# Design review: a three-helix minibinder against a bacterial SAM-dependent methyltransferase

The target is a bacterial SAM-dependent methyltransferase, possibly one domain of a longer protein. Enzymes of this family transfer a methyl group from S-adenosylmethionine to a substrate. The binder is a 75-residue minibinder. Nothing here has been measured: the structures are models, and every statement about binding is a prediction.

Target sequence: MQDTNAWYRENANQFIASTYALNMEALYAQFLPLLPVGGLILDYGCGSGRDSLAFAKAGYEVLAIDPCPEFIAYLENQADQNQIKNLEVRLGSLEEVSEKERFDGVWACASLLHLPKHALTQTLIGLAQHLIKGGVLYASFKKGTFEGGRNGRYFTDMEPGKLENLIHTIQDFELKKIWLTEDIRPERVESWVNLLAIKQST

Starting binder sequence: DEEERRRREELSEFLAERMKEMQEIARELPDSEEMQEIYRAFLRFYFGFLADGAIDLYERAEEYYDRFMDLYRSQ

The target site has three neighboring parts. One is a helical stretch that includes Glu25, Ala26, Tyr28, Ala29, Leu32 and Pro33. The next is the loop that follows it, from Leu35 to Gly38, and the third is the turn from Lys57 to Tyr60. Much of this surface is nonpolar, with exposed backbone at the turn. The model finds no settled binding position for the starting binder, which serves as the first reference.

## The binder's second helix, from the Val37 loop to Glu25

Trial 1 makes the mutation Q36H, early in the binder's second helix. In comparison to the reference, the binder carrying Q36H shows a large predicted gain in affinity for the target. The starting model gives no reliable contact for Gln36, whereas His36 rests against the target's Val37. The histidine ring may offer the valine a better surface than the glutamine amide does. His36 is carried forward.

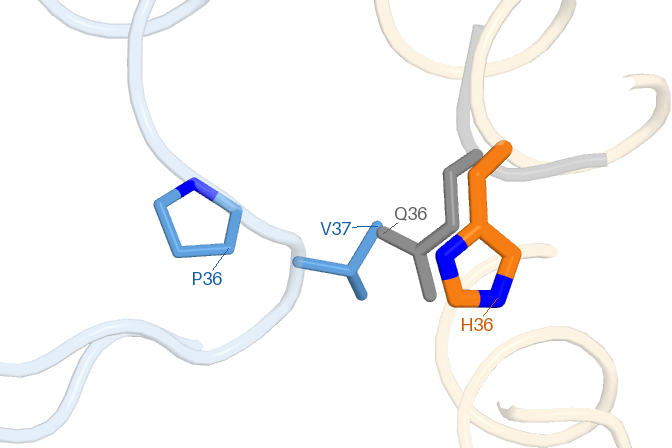
Close-up of Q36H with the target's Pro36 and Val37; the old side chain is gray, the new one orange and the target's residues blue. The close-ups each come from a single predicted structure, whose polar contacts are dashed; the text goes by what most predictions agree on, which may be fewer bonds.

Trial 2 combines F47H and L50N, farther along the same helix. Carrying both, the binder is probably a much weaker binder than the reference, which stays unchanged. In the reference, Phe47 packs against the target's Glu25, Tyr28, Ala29, Leu32 and Ala58, and Leu50 packs against Glu25. With the pair in place, the model loses its settled position. Both mutations put polar groups where nonpolar ones were buried, a likely cost, though the pair cannot be split.

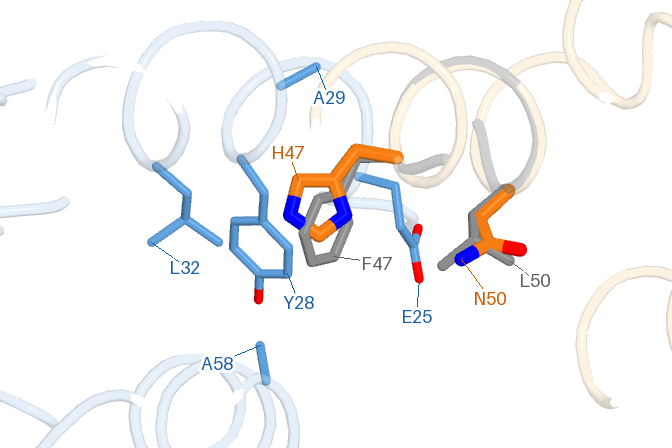
Close-up of F47H and L50N, the variant laid onto the earlier design's pose, with the target's Glu25, Tyr28, Ala29, Leu32 and Ala58.

Trial 3 combines R44K and F49Y, again in the second helix. Binding with this pair is predicted to improve, by a clear margin. Lys44 keeps the packing that Arg44 had on the target's Pro33, and residue 49 has no steady target contact before or after. The new contacts lie elsewhere: the binder's Tyr39 hydrogen-bonds to the backbone of Ala58, and its Leu43 packs on Tyr60. Both mutations are conservative, one keeping the positive charge and the other the aromatic ring, and the contacts do not show which matters. Lys44 and Tyr49 join the reference.

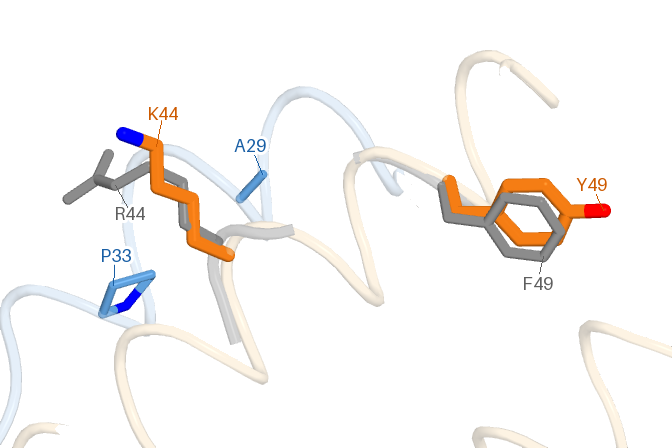
Close-up of R44K and F49Y with the target's Ala29 and Pro33.

Trial 4 makes R40T, one helical turn before Lys44. With R40T, the association of this binder with the target seems, by prediction, to deteriorate badly, so Arg40 stays. Arg40 packs on the target's Pro33; Thr40 only grazes Pro33, Leu35 and Val37. Threonine is much shorter, and the lost reach is the likely reason, since this mutation stands alone.

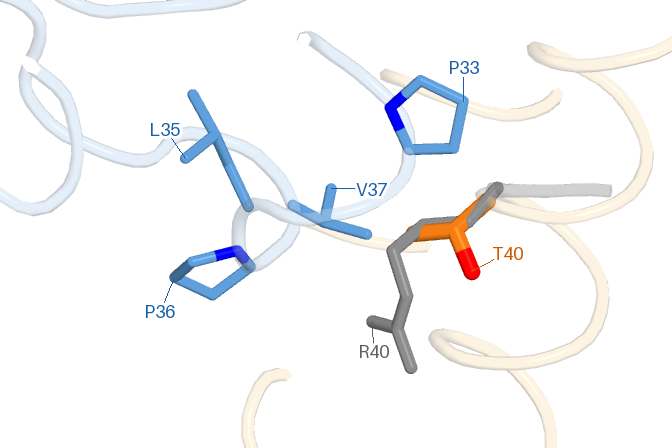
Close-up of R40T with the target's Pro33, Leu35, Pro36 and Val37.

## The binder's first helix, beside the Lys57–Gly59 turn

Trial 5 moves to the first helix with Q23F and R27K. Affinity of the binder for the target following these mutations, with the reference for comparison, is predicted to decrease sharply, and neither is kept. Gln23 hydrogen-bonds to the backbone of the target's Lys57 and Ala58 and packs on Gly59, while Arg27 has only a slight contact with Gly59. The variant has no dependable modelled position. Phenylalanine cannot replace the glutamine's hydrogen bonds, which may contribute, but the two mutations are not separated.

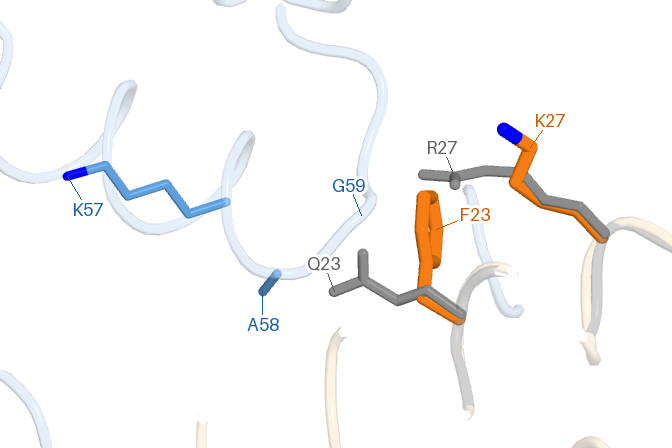
Close-up of Q23F and R27K, the variant laid onto the earlier design's pose, with the target's Lys57, Ala58 and Gly59.

Trial 6 pairs M19E in the first helix with G48S in the second. The variant is built from the reference and, toward the target, is predicted to be by far the weaker binder. The reference stands. Met19 packs on the target's Ala58, and Gly48 lightly meets Ala29; neither contact can be read in the variant, whose placement is uncertain. A negative charge in place of a nonpolar side chain beside Ala58 is a plausible problem, but G48S may share the blame.

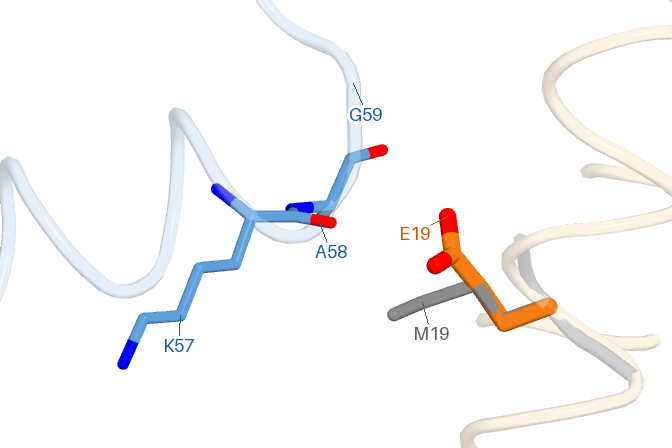
Close-up of M19E, the variant laid onto the earlier design's pose, with the target's Lys57, Ala58 and Gly59.

Trial 7 pairs M19Q with R27K, both in the first helix. In comparison to the reference, the binder carrying them shows a clear predicted gain in affinity. Met19's packing on Ala58 gives way to a hydrogen bond from Gln19 to the backbone of that residue, and Lys27 hydrogen-bonds to the backbone of Gly59, which Arg27 hardly met. The binder's Ala26 also comes to pack on the target's Val37.

There is a price: Tyr39 loses its hydrogen bond to Ala58, Leu43 its packing on Tyr60, and Phe47 its contact with Ala58. The two new polar contacts with exposed backbone may outweigh these losses. Gln19 and Lys27 both enter the reference, with their separate shares unknown.

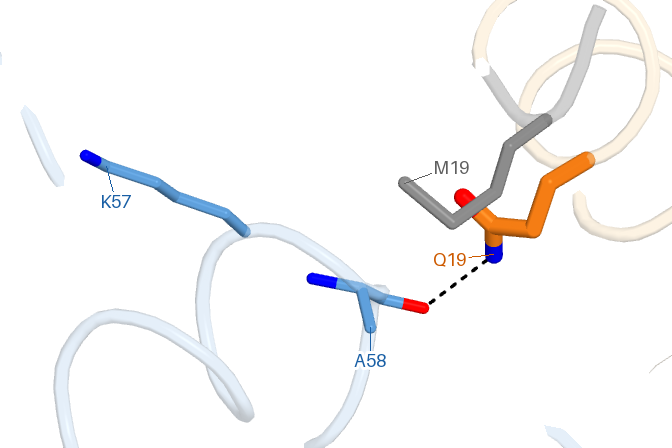
Close-up of M19Q with the target's Lys57 and Ala58.

Trial 8 changes three positions on this face: Q19L, Q23M and K27D. Carrying them, the binder is probably a far weaker binder than the reference, and none is kept. The reference has Gln19 and Lys27 hydrogen-bonded to the backbone of Ala58 and Gly59, respectively, with Gln23 packed on Gly59. The triple variant has no settled modelled position. Leucine cannot make the side-chain hydrogen bond of Gln19, and K27D reverses a charge; either could contribute, and the trial isolates neither.

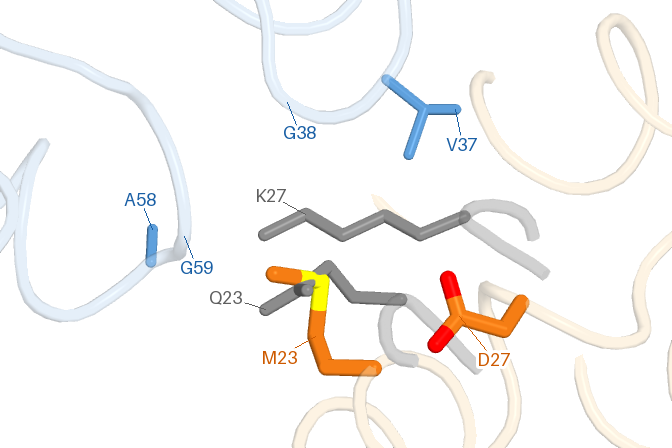
Close-up of Q23M and K27D, the variant laid onto the earlier design's pose, with the target's Val37, Gly38, Ala58 and Gly59.

Trial 9 combines A26G and K27R in the first helix with R40H in the second. Binding with these three is predicted to worsen greatly, and the reference is unchanged. Before the change, Ala26 packs on Val37, Lys27 hydrogen-bonds to the backbone of Gly59, and Arg40 packs on Pro33. Afterward, no contact can be assigned with confidence. Histidine is shorter than arginine, so lost reach toward Pro33 is again possible, but the other two mutations cloud the reading.

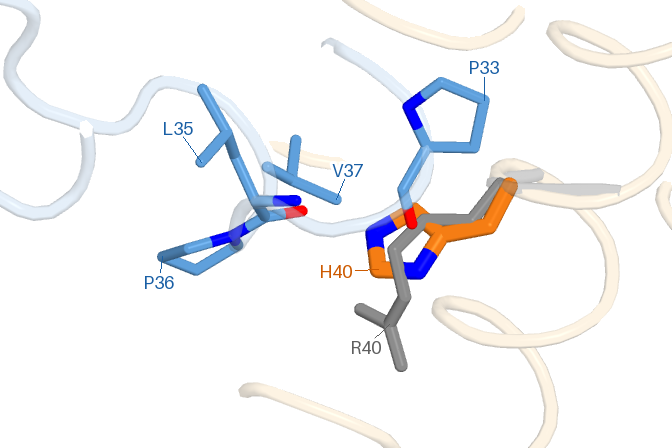
Close-up of R40H, the variant laid onto the earlier design's pose, with the target's Pro33, Leu35, Pro36 and Val37.

## The second helix against the Glu25–Leu32 surface

Trial 10 makes F47W alone, at the center of the second helix's contact surface. With F47W, the association of this binder with the target seems, by prediction, to deteriorate badly. Phe47 stays. It packs on the target's Glu25, Tyr28, Ala29 and Leu32, and the tryptophan variant has no reliable placement. Tryptophan is also aromatic but larger, so a lack of room is the simplest inference.

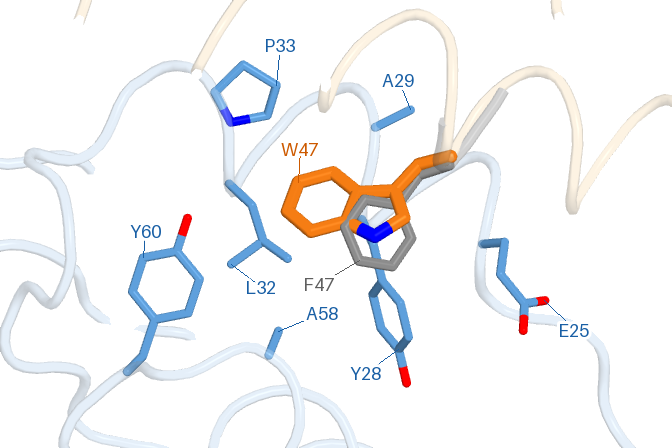
Close-up of F47W, the variant laid onto the earlier design's pose, with the target's Glu25, Tyr28, Ala29, Leu32, Pro33, Ala58 and Tyr60.

Trial 11 makes G48L, next to Phe47. Affinity of the binder for the target following G48L, with the reference for comparison, is predicted to decrease sharply, and Gly48 remains. Yet the local contact grows: Gly48 merely brushes Ala29, while Leu48 packs on it. Elsewhere, Lys27 loses its hydrogen bond to the backbone of Gly59. Whether that loss accounts for so large a drop is not clear from the contacts.

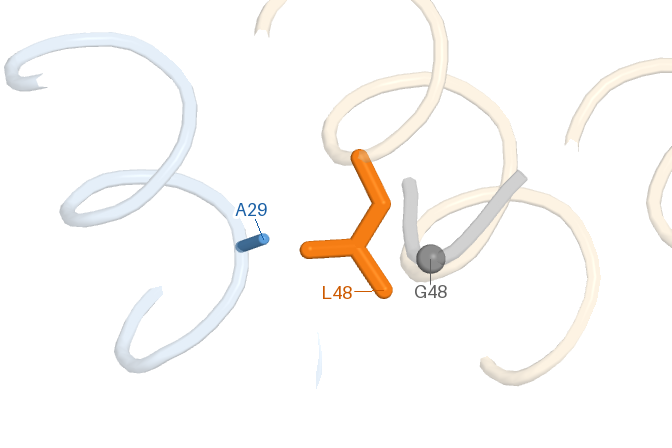
Close-up of G48L with the target's Ala29.

Trial 12 makes Y39F, in the second helix near the Val37 loop. This variant of the reference is predicted to be much the weaker binder toward the target, so Tyr39 stays. Tyr39 packs on the target's Val37, and the phenylalanine version has no trustworthy position. The mutation removes only a hydroxyl group, and in this reference Tyr39 makes no hydrogen bond to the target. The contacts therefore do not explain the size of the drop.

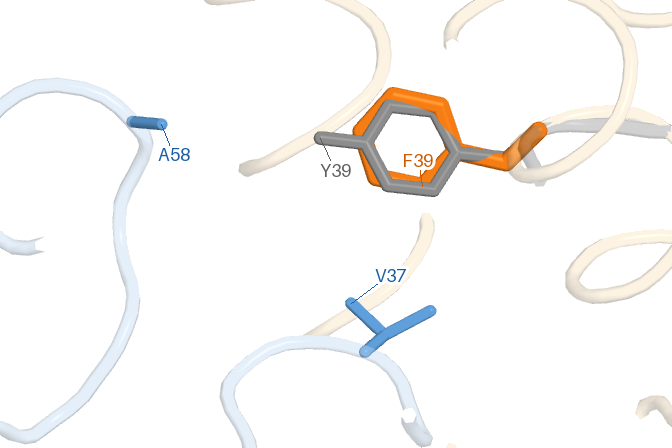
Close-up of Y39F, the variant laid onto the earlier design's pose, with the target's Val37 and Ala58.

Trial 13 pairs F47L with A51R, one turn apart. In comparison to the reference, the binder carrying both shows a large predicted loss of affinity, and neither is kept. Phe47 packs on Glu25, Tyr28, Ala29 and Leu32, and Ala51 on Glu25 and Ala26. The variant's position is unresolved. Leucine lacks the aromatic ring, and arginine is far bulkier than alanine; one or both may disturb the packing.

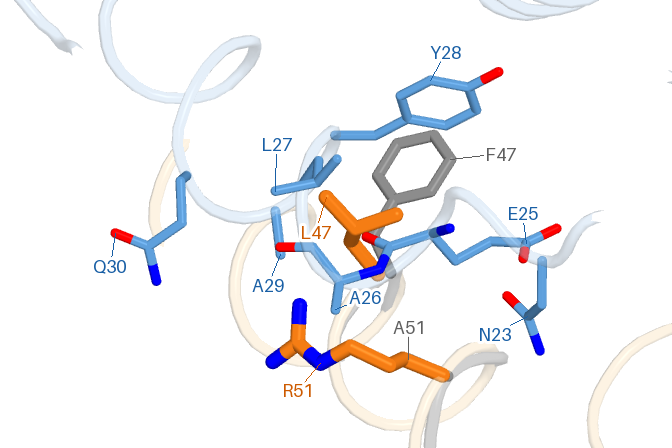
Close-up of F47L and A51R, the variant laid onto the earlier design's pose, with the target's Asn23, Glu25, Ala26, Leu27, Tyr28, Ala29 and Gln30.

Trial 14 combines Q19Y in the first helix with F47S and L50Y in the second. Carrying all three, the binder is probably a far weaker binder than the reference, which is retained. Here the model moves the binder to a different part of the target. Tyr19 packs on Ile72 and Ala73 and hydrogen-bonds to Glu76; Ser47 packs on Tyr74 and hydrogen-bonds to Asn77; Tyr50 packs on Glu70 and Phe71.

The old contacts of Gln19 with Ala58, of Phe47 with the helical surface and of Leu50 with Glu25 are gone. Replacing Phe47 with small, polar serine probably weakens the original nonpolar contact, but the shift belongs to the three mutations together.

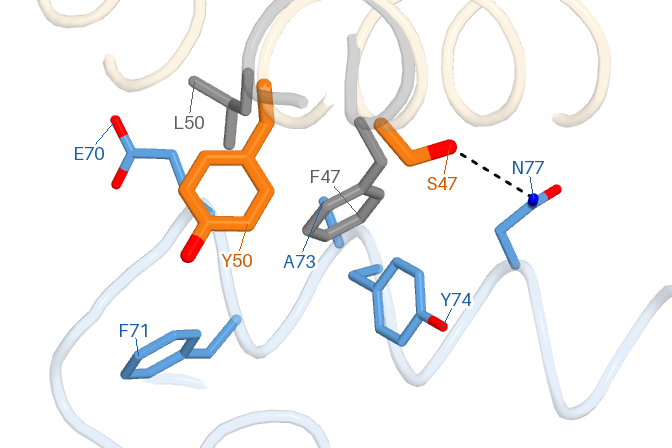
Close-up of F47S and L50Y, the old binder laid onto the new pose, with the target's Glu70, Phe71, Ala73, Tyr74 and Asn77.

## Both helices around Val37, Gly59 and Ala29

Trial 15 combines Q23F in the first helix, G48L in the second and R60K in the third. Binding with these three is predicted to improve clearly. Gln23 packs only on Gly59, whereas Phe23 packs on Val37, Gly38 and Gly59. Leu48 turns a faint contact with Ala29 into packing, and residue 60 has no steady target contact either way. The larger nonpolar surface probably helps.

Lys27 again loses its hydrogen bond to Gly59, as in trial 11, so that loss alone does not condemn a design. Q23F and G48L each appear in an earlier losing variant, which suggests that their effect depends on the surrounding residues. All three mutations are carried forward.

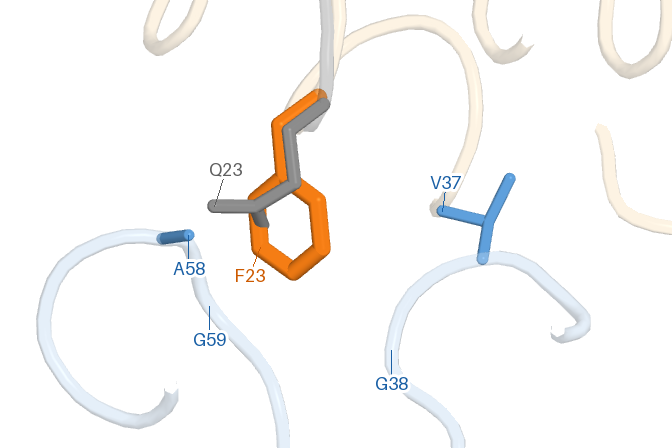
Close-up of Q23F with the target's Val37, Gly38, Ala58 and Gly59.

Trial 16 makes three first-helix mutations: Q19I, F23M and A26I. With them, the association of this binder with the target seems, by prediction, to deteriorate, clearly but less drastically than in many earlier trials. The reference holds. Ile19 packs on Ala58 but gives up Gln19's hydrogen bond to its backbone. Met23 keeps Val37 and Gly59 but not Gly38, and residue 26 packs on Val37 as before.

Tyr39's hydrogen bond to Ala58, Leu43's packing on Tyr60 and Phe47's contact with Ala58 all return. More contacts thus accompany a weaker prediction; the lost Gln19 hydrogen bond may matter, but the trial cannot isolate it.

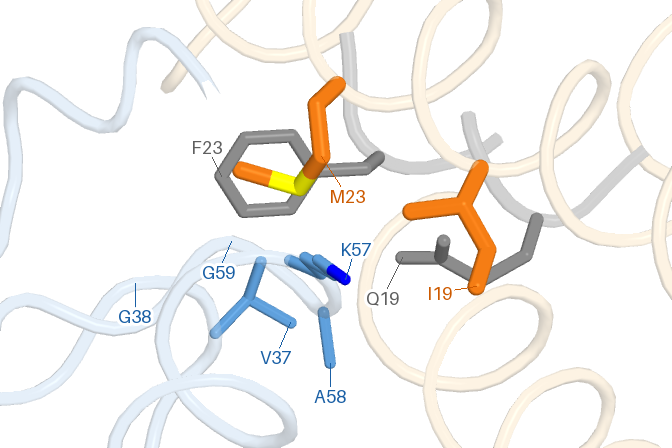
Close-up of F23M and Q19I with the target's Val37, Gly38, Lys57, Ala58 and Gly59.

Trial 17 combines F23M in the first helix with R40I and A51N in the second. Affinity of the binder for the target following these mutations, with the reference for comparison, is predicted to decrease sharply, and none is kept. The reference has Phe23 on Val37, Gly38 and Gly59, Arg40 on Pro33, and Ala51 on Glu25 and Ala26. The variant has no settled position. Isoleucine lacks arginine's length and charge, a possible contributor among three.

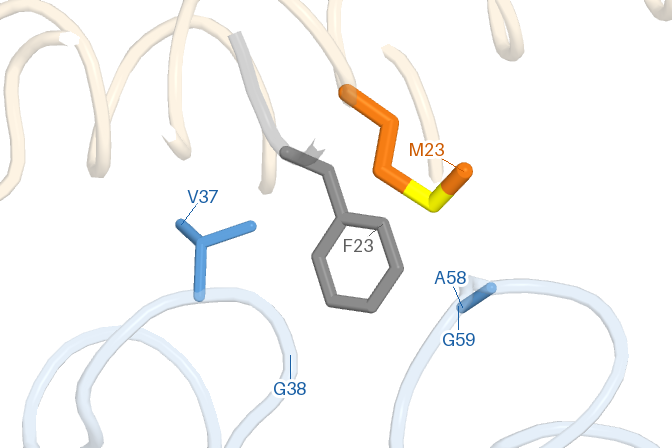
Close-up of F23M with the target's Val37, Gly38, Ala58 and Gly59.

## The assembled interface

The best design overall is the one from trial 15. It is predicted to bind far better than the start, and its modelled interface is confident. It carries M19Q, Q23F, R27K, Q36H, R44K, G48L, F49Y and R60K.

Final binder sequence: DEEERRRREELSEFLAERQKEMFEIAKELPDSEEMHEIYRAFLKFYFLYLADGAIDLYEKAEEYYDRFMDLYRSQ

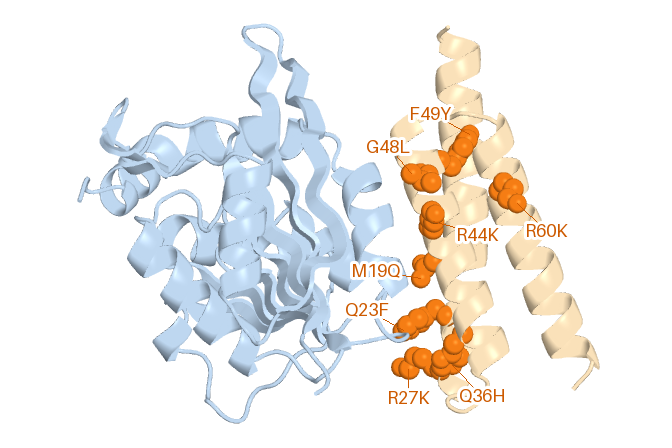
The whole final complex, with the target pale blue, the binder pale orange and the side chains that differ from the start shown as orange spheres.

## What this target wants from a binder

The predictions favor a nonpolar second helix against the target's Glu25–Leu32 surface, centered on Phe47. Histidine, tryptophan, leucine and serine all fare far worse there, though only tryptophan is tested alone. Leu50 and the small Ala51 support it; the polar or bulkier replacements tried at these positions appear only in losing combinations.

Near Pro33, the predictions favor a long, positively charged side chain at position 40. Threonine alone is much worse, and histidine and isoleucine lose in company. Lys44 also packs on Pro33. Around Val37, the favored set is His36, Tyr39, Ala26 and Phe23. Tyr39 should keep its hydroxyl, even though the contacts do not say why.

At the Lys57–Gly59 turn, a neutral side chain able to hydrogen-bond to the backbone of Ala58 suits position 19. Glutamine is the favored choice, while glutamate, leucine, tyrosine and isoleucine all occur in weaker combinations. Lys27 is worth keeping, but its hydrogen bond is not essential, since the best design lacks it.

Two cautions remain. Phe23 and Leu48 are favored together in the final background, not as changes to make anywhere: G48L alone is predicted to be harmful. And added contacts do not guarantee a better prediction, so polar or oversized replacements in the nonpolar center are best avoided, and combined mutations are best tested apart.